Substitutions in a minibinder against ribosomal protein L29

A long, positively charged arginine stands out among the small and nonpolar side chains on a helical surface of the bacterial 50S ribosomal protein L29. This surface is the target site for a 78-residue minibinder that meets it with two helices.

Target sequence: MARGWESKAIESQQDDAERKPAERSPLTPDERARLQQRAGLQLALAETQAQMGAACRPAHREMLKLRLDAIQDQLKDL

Starting binder: QSESLLKDKDEIKKILIKIIKQLLKINIKIEQLILQLRPKKKKGKKHHKKGPKGEKIRILEKILKIFQKILLKFAYAL

Backbone model:
Amino acid sequence: MARGWESKAIESQQDDAERKPAERSPLTPDERARLQQRAGLQLALAETQAQMGAACRPAHREMLKLRLDAIQDQLKDL
Amino acid sequence: QSESLLKDKDEIKKILIKIIKQLLKINIKIEQLILQLRPKKKKGKKHHKKGPKGEKIRILEKILKIFQKILLKFAYAL
Repeated sequence: MARGWESKAIESQQDDAERKPAERSPLTPDERARLQQRAGLQLALAETQAQMGAACRPAHREMLKLRLDAIQDQLKDL
Repeated sequence: QSESLLKDKDEIKKILIKIIKQLLKINIKIEQLILQLRPKKKKGKKHHKKGPKGEKIRILEKILKIFQKILLKFAYAL
């Protein structure tokens, strides 16, 4: 299997993917605020998931599950 | 024999869970505020004099520590 594969032709469809507005045009203030809030909540979600992987005590895990629910509720409201 | 006492216990637990969820929502909002207030990598300290934003961040971080201690105590009571 040493070389029989080249993936340079895998639909590199984004190099010239027409001027995507998100790449070229600036975001409106509302769009920027929502993206920032979403990114912050996604970071909190990932941190909480990592804490659950390390948590051993049942009460601590239960609190982390409730925290996941709260983060997901806020993401859904965006 | 006293099933009404068992139902009261179960209802108190449900109330505790609701309180924990509300505290978590507040805690998450404070975390997001801190993310919005932090400078995006300004060289030098944040204004060298710590400015009003730095003071707000320190207060919010202290509040977060208090909230986390309270949340764990409530979770242990479940």

Every structure here is computed, and every binding outcome is inferred from those models without any measurement. Each mutant is made from the working design, the best one so far, and is judged against it. Substitutions are always in the binder.

Mutant 1. E31→R + L35→I changes two residues in the first helix, where E31 forms a salt bridge with target R67 and L35 grazes target G40. The pair is predicted to be severely damaging. No reliable pose emerges. A positive charge facing R67 is a likely cause, although the two substitutions are not separated.

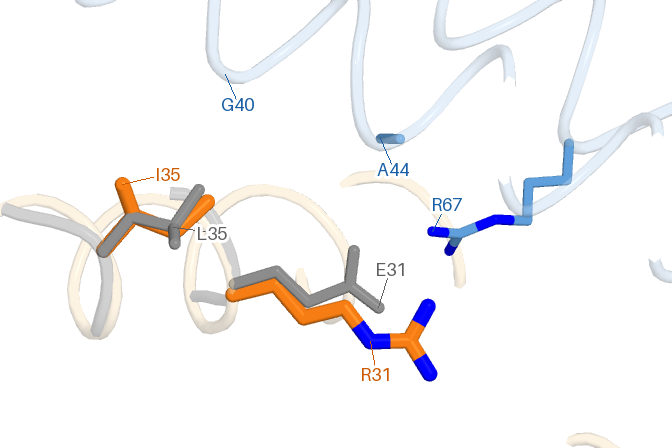
E31→R + L35→I is laid onto the earlier pose near target G40, A44 and R67, with old side chains gray, new ones orange and target residues blue. Dashes in these pictures mark polar contacts in a single prediction; the text goes by what most predictions agree on, which may be fewer bonds.

Mutant 2. E31→Q replaces the acid paired with target R67 by a neutral amide of similar size. This is predicted to impair binding greatly, and the binder has no dependable placement. Since glutamine keeps the reach of glutamate and can still form hydrogen bonds, the negative charge itself appears to matter.

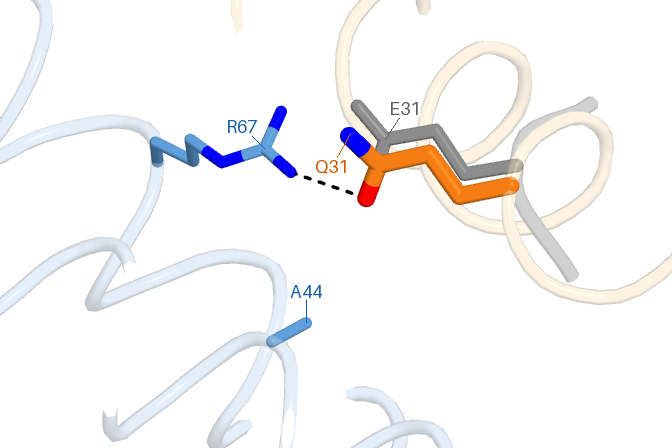
E31→Q is shown with target A44 and R67.

Mutant 3. L24→M + E31→R alters the leucine resting on target L66 and R67 and reverses the charge opposite R67. Predicted binding diminishes sharply. The model offers no trustworthy pose. Losing the salt bridge could account for this alone, so the effect of methionine remains unknown.

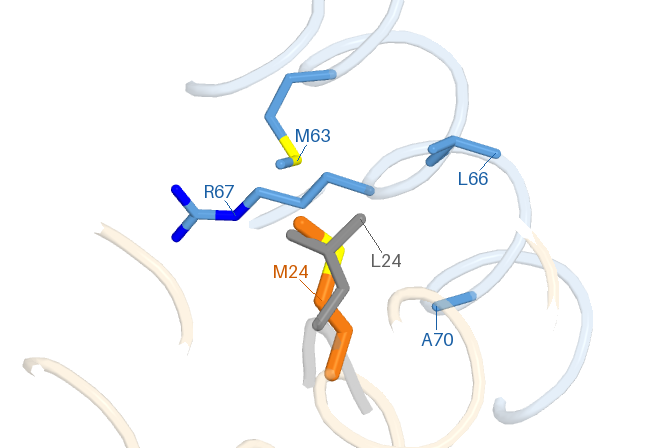
L24→M is shown with target M63, L66, R67 and A70.

Mutant 4. N27→D + I28→V changes neighbours in the first helix: N27 brushes target R67, while I28 lies against target R67, A70 and I71. The combination is predicted to be highly damaging, again with no reliable pose. Valine may leave a packing gap, or aspartate may disfavor the helix and repel binder E31 one turn away. Neither can be singled out.

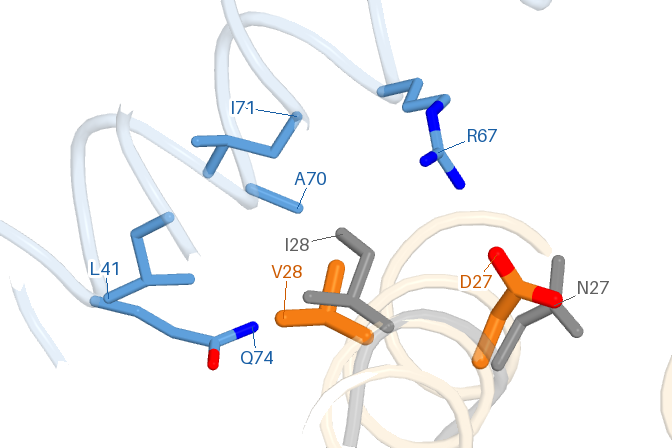
N27→D + I28→V is laid onto the earlier pose beside target L41, R67, A70, I71 and Q74.

Mutant 5. I17→L + L72→V involves both helices. I17 in the first just reaches target L66, and L72 in the second rests on target H60. The mutant is predicted to impair binding. L17 settles against L66, but V72 has no stable target contact. The shorter valine probably gives up more at H60 than the new leucine gains.

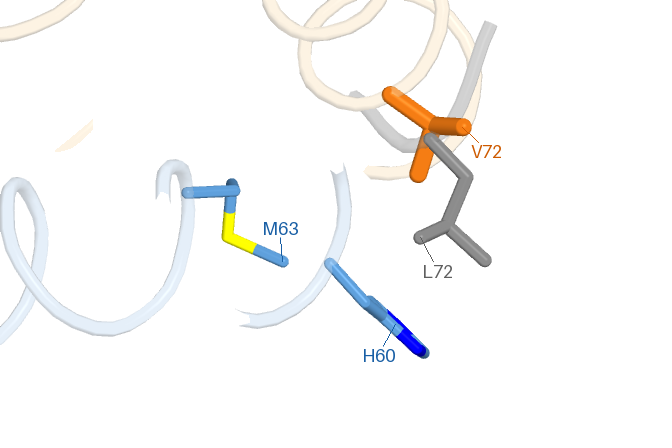
L72→V is shown with target H60 and M63.

Mutant 6. L35→F + P39→V replaces a leucine that skims target G40 and a proline with no lasting target contact. Together they are predicted to improve binding, and both enter the working design. F35 covers target A39, G40 and L43, while V39 lightly touches target Q36. The pose shifts, so binder K21 leaves target L66 and binder I28 leaves target R67 and A70. Alanine and glycine plausibly leave room for a broad aromatic ring, and removing proline may steady the first helix. The credit belongs to the pair.

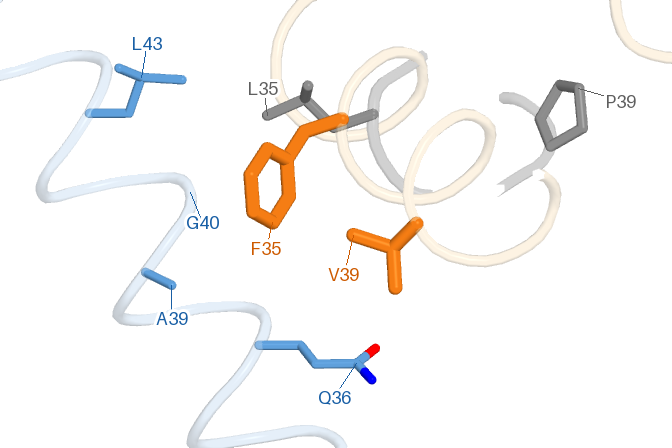
L35→F + P39→V is shown with target Q36, A39, G40 and L43.

Mutant 7. K43→E + F74→L changes one residue in each helix, neither in steady contact with the target. The pair is predicted to be tolerated, with no clear gain, and is not kept. E43 forms a salt bridge with target R32, L74 makes no stable contact, and binder I28 regains target A70. A charge pair at the edge of the site may be too exposed to water to add much.

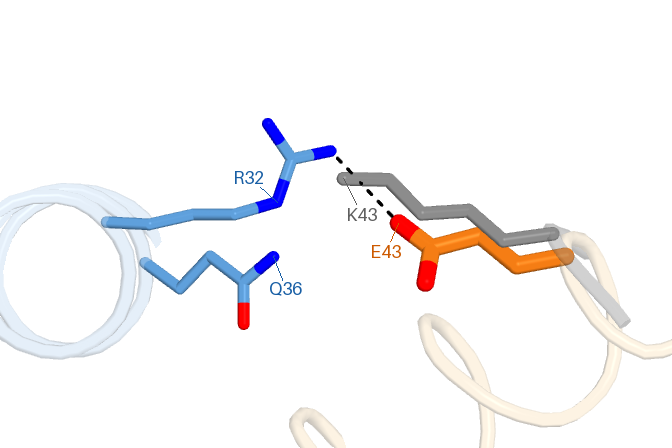
K43→E is shown near target R32 and Q36, with the old binder laid onto the new pose.

Mutant 8. I28→L moves the branch point of a side chain that now sits against target I71. Predicted binding is essentially unchanged, so I28 stays. Leucine touches both A70 and I71 of the target, and the two isomers seem to fill this space about equally well.

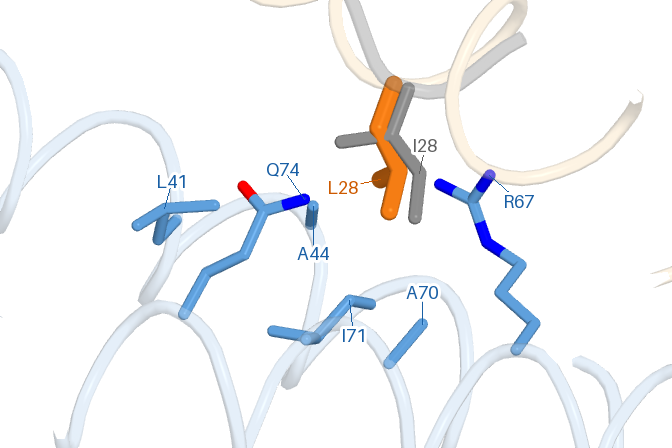
I28→L is shown with target L41, A44, R67, A70, I71 and Q74.

Mutant 9. L24→I makes the opposite exchange at the residue lying on target L66 and R67. It is predicted to be advantageous and joins the working design. I24 keeps both contacts and adds target M63, which binder L71 in the second helix now meets too. Branching nearer the backbone probably helps both helices fit around this flexible, nonpolar methionine.

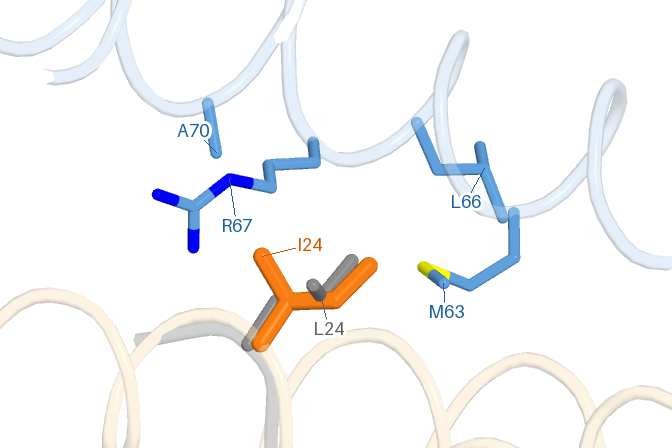
L24→I is shown with target M63, L66, R67 and A70.

Mutant 10. E31→N + V39→L changes the salt-bridge partner of target R67 and the valine grazing target Q36. This is predicted to diminish binding. N31 only brushes target A44, E47 and R67. L39 rests on target Q36, binder N27 hydrogen-bonds to R67, and binder I28 regains target R67 and A70. However, binder I24 and L71 lose target M63, and binder Q32 loses its hydrogen bond to the backbone of target G40. The new contacts apparently cannot repay these losses and the missing salt bridge.

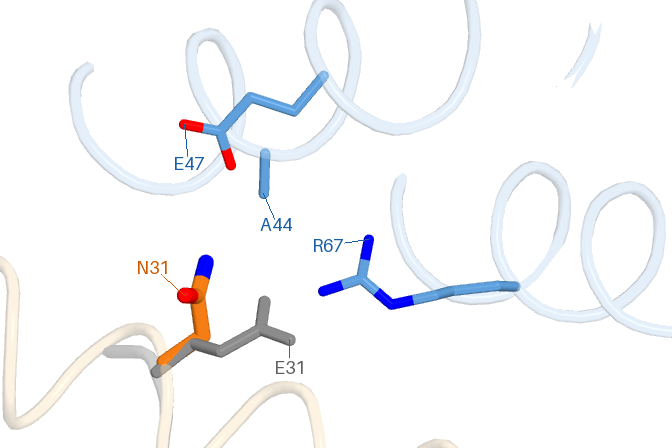
E31→N is shown with target A44, E47 and R67.

Mutant 11. Q36→D puts a short acid in place of a binder glutamine that lightly touches target Q37. The substitution is predicted to be tolerated without benefit and is not carried forward. D36 hydrogen-bonds to the target's own Q36, which binder F35 also contacts. Binder Q32 gains target Q37 but gives up its packing on target G40 and its hydrogen bonds to the target backbone. The exchange looks roughly even.

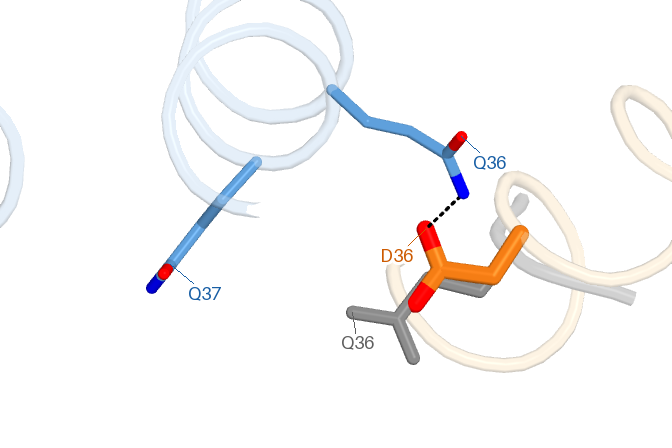
Binder Q36→D is shown with target Q36 and Q37.

Mutant 12. I28→L returns, now with isoleucine at binder position 24, and again replaces a residue resting on target I71. It is predicted to leave binding about the same and is not adopted. L28 simply keeps the I71 contact, which suggests that nonpolar bulk matters more here than branching.

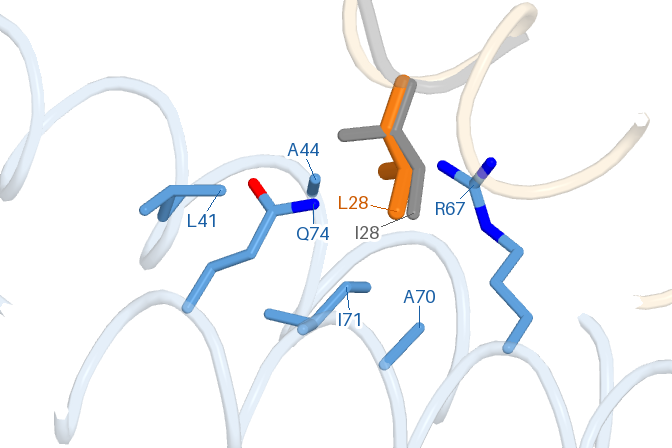
I28→L is drawn among target L41, A44, R67, A70, I71 and Q74.

Mutant 13. I28→L + L72→I swaps isomers at the residues touching target I71 and H60, respectively. The pair is predicted to be tolerated, and the working design stays as it is. Both contacts survive. Isoleucine reaches H60 where the valine of mutant 5 does not, so side-chain size probably counts at position 72.

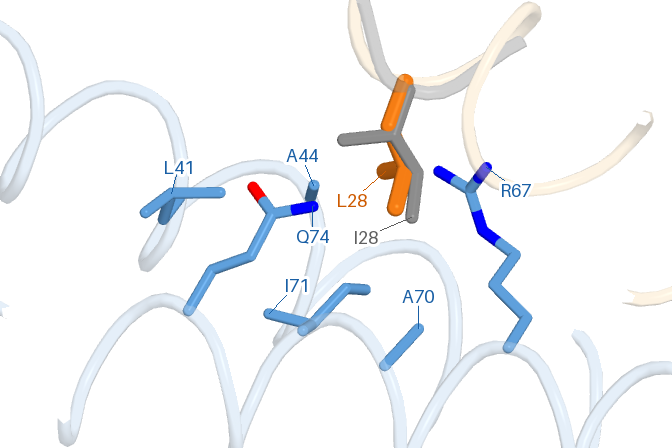
I28→L appears beside target L41, A44, R67, A70, I71 and Q74.

Mutant 14. I28→V + Q32→Y shortens the residue on target I71 and replaces a glutamine that lies on target G40 and L41 and hydrogen-bonds to their backbone. The mutant is predicted to impair binding severely. In a shifted pose, V28 meets target A44 and I71, while Y32 lies on target Q36 and G40 and hydrogen-bonds to the Q36 backbone. Binder I24 and K25 gain target A70 and Q74, respectively, but binder F35 loses target A39 and G40, and binder Y76 loses target R57. The bulky tyrosine may displace F35 from its patch. Valine may contribute too, since it also appears in mutant 4.

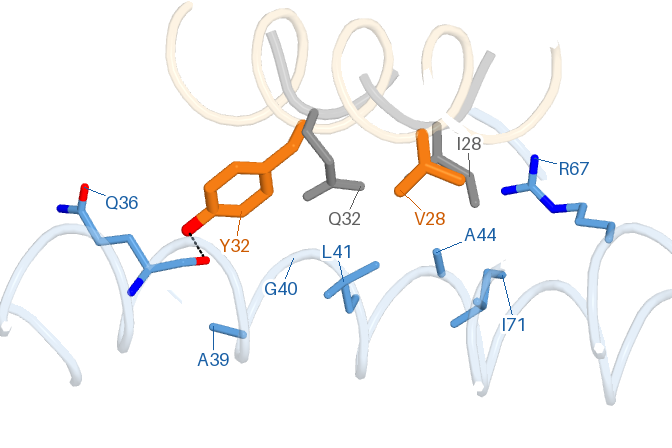
I28→V + Q32→Y is shown with target Q36, A39, G40, L41, A44, R67 and I71, with the old binder laid onto the new pose.

Mutant 15. I28→L + L64→F combines the isomer swap at target I71 with a larger side chain at a second-helix position lacking stable target contact. This is predicted to be damaging. L28 touches target R67, A70 and I71, F64 finds no steady partner on the target, and binder I24 loses target M63. Because I28→L alone is tolerated, suspicion falls on F64 or the combination, though the contacts do not show how it acts.

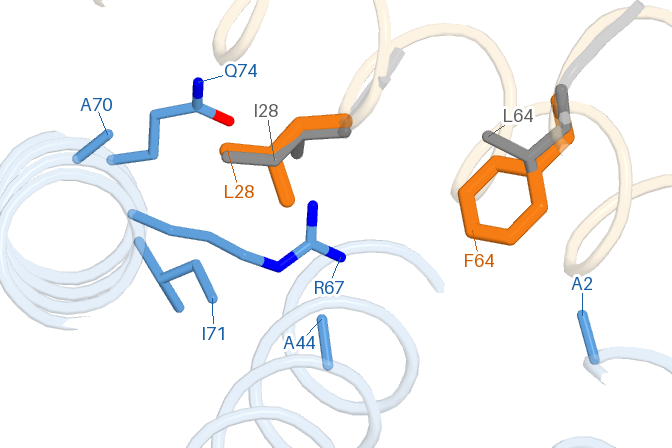
I28→L + L64→F is shown with target A2, A44, R67, A70, I71 and Q74, with the old binder laid onto the new pose.

Mutant 16. I20→V + E31→N trims a residue that skims target M63 and L66 and replaces the acid paired with target R67. The pair is predicted to diminish binding greatly. V20 grazes only L66, and N31 makes slight contact with target A44 and E47 but none with R67. Binder I28 gains target A70. As in mutant 10, asparagine is probably too short and lacks the needed charge, although the smaller V20 may add to the loss.

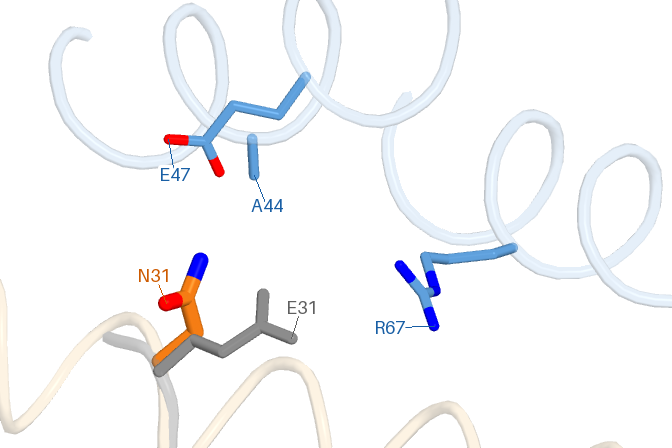
E31→N is drawn beside target A44, E47 and R67.

Mutant 17. E11→A removes a first-helix charge that has no lasting contact with the target. The substitution is predicted to be neutral and is not kept. Alanine makes no steady contact either, consistent with a position outside the interface.

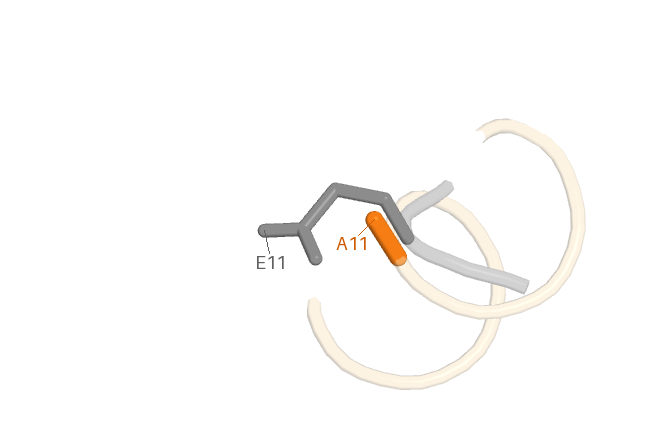
E11→A is shown with no target residue near enough to draw.

The best design overall is mutant 9, which carries L24→I + L35→F + P39→V. It is predicted to bind far better than the starting binder, and its interface is modelled with confidence.

Final binder: QSESLLKDKDEIKKILIKIIKQLIKINIKIEQLIFQLRVKKKKGKKHHKKGPKGEKIRILEKILKIFQKILLKFAYAL

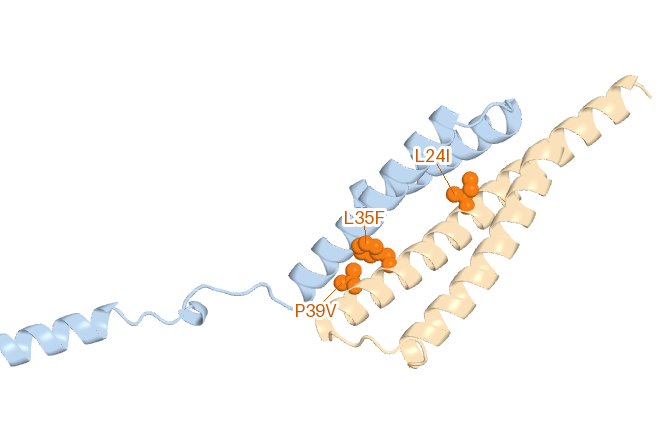
The whole final complex is shown with the target pale blue, the binder pale orange and the side chains that differ from the start as orange spheres.

The predictions favor, above all, a glutamate at binder position 31 to pair with target R67. Every mutant with arginine, glutamine or asparagine there fares worse. Around this salt bridge they favor nonpolar side chains: isoleucine at 24 against target M63, L66 and R67, and isoleucine or leucine at 28 against target I71. Further along the first helix, they favor glutamine at 32, which hydrogen-bonds to the backbone of target G40 and L41, and phenylalanine at 35 over target A39, G40 and L43, together with valine in place of proline at 39.

On the second helix, the modelled interface uses binder L71 and A75 against target M63, leucine or isoleucine at 72 against target H60, and binder Y76 against target R57, A59 and H60. The predictions discourage valine at 28 or 72, aspartate at 27, tyrosine at 32 and phenylalanine at 64, though each appears only alongside another substitution. Extra polar contacts from binder positions 36 and 43 bring no predicted gain. What the models favor for this target is one well-placed charge pair flanked by closely fitted nonpolar side chains.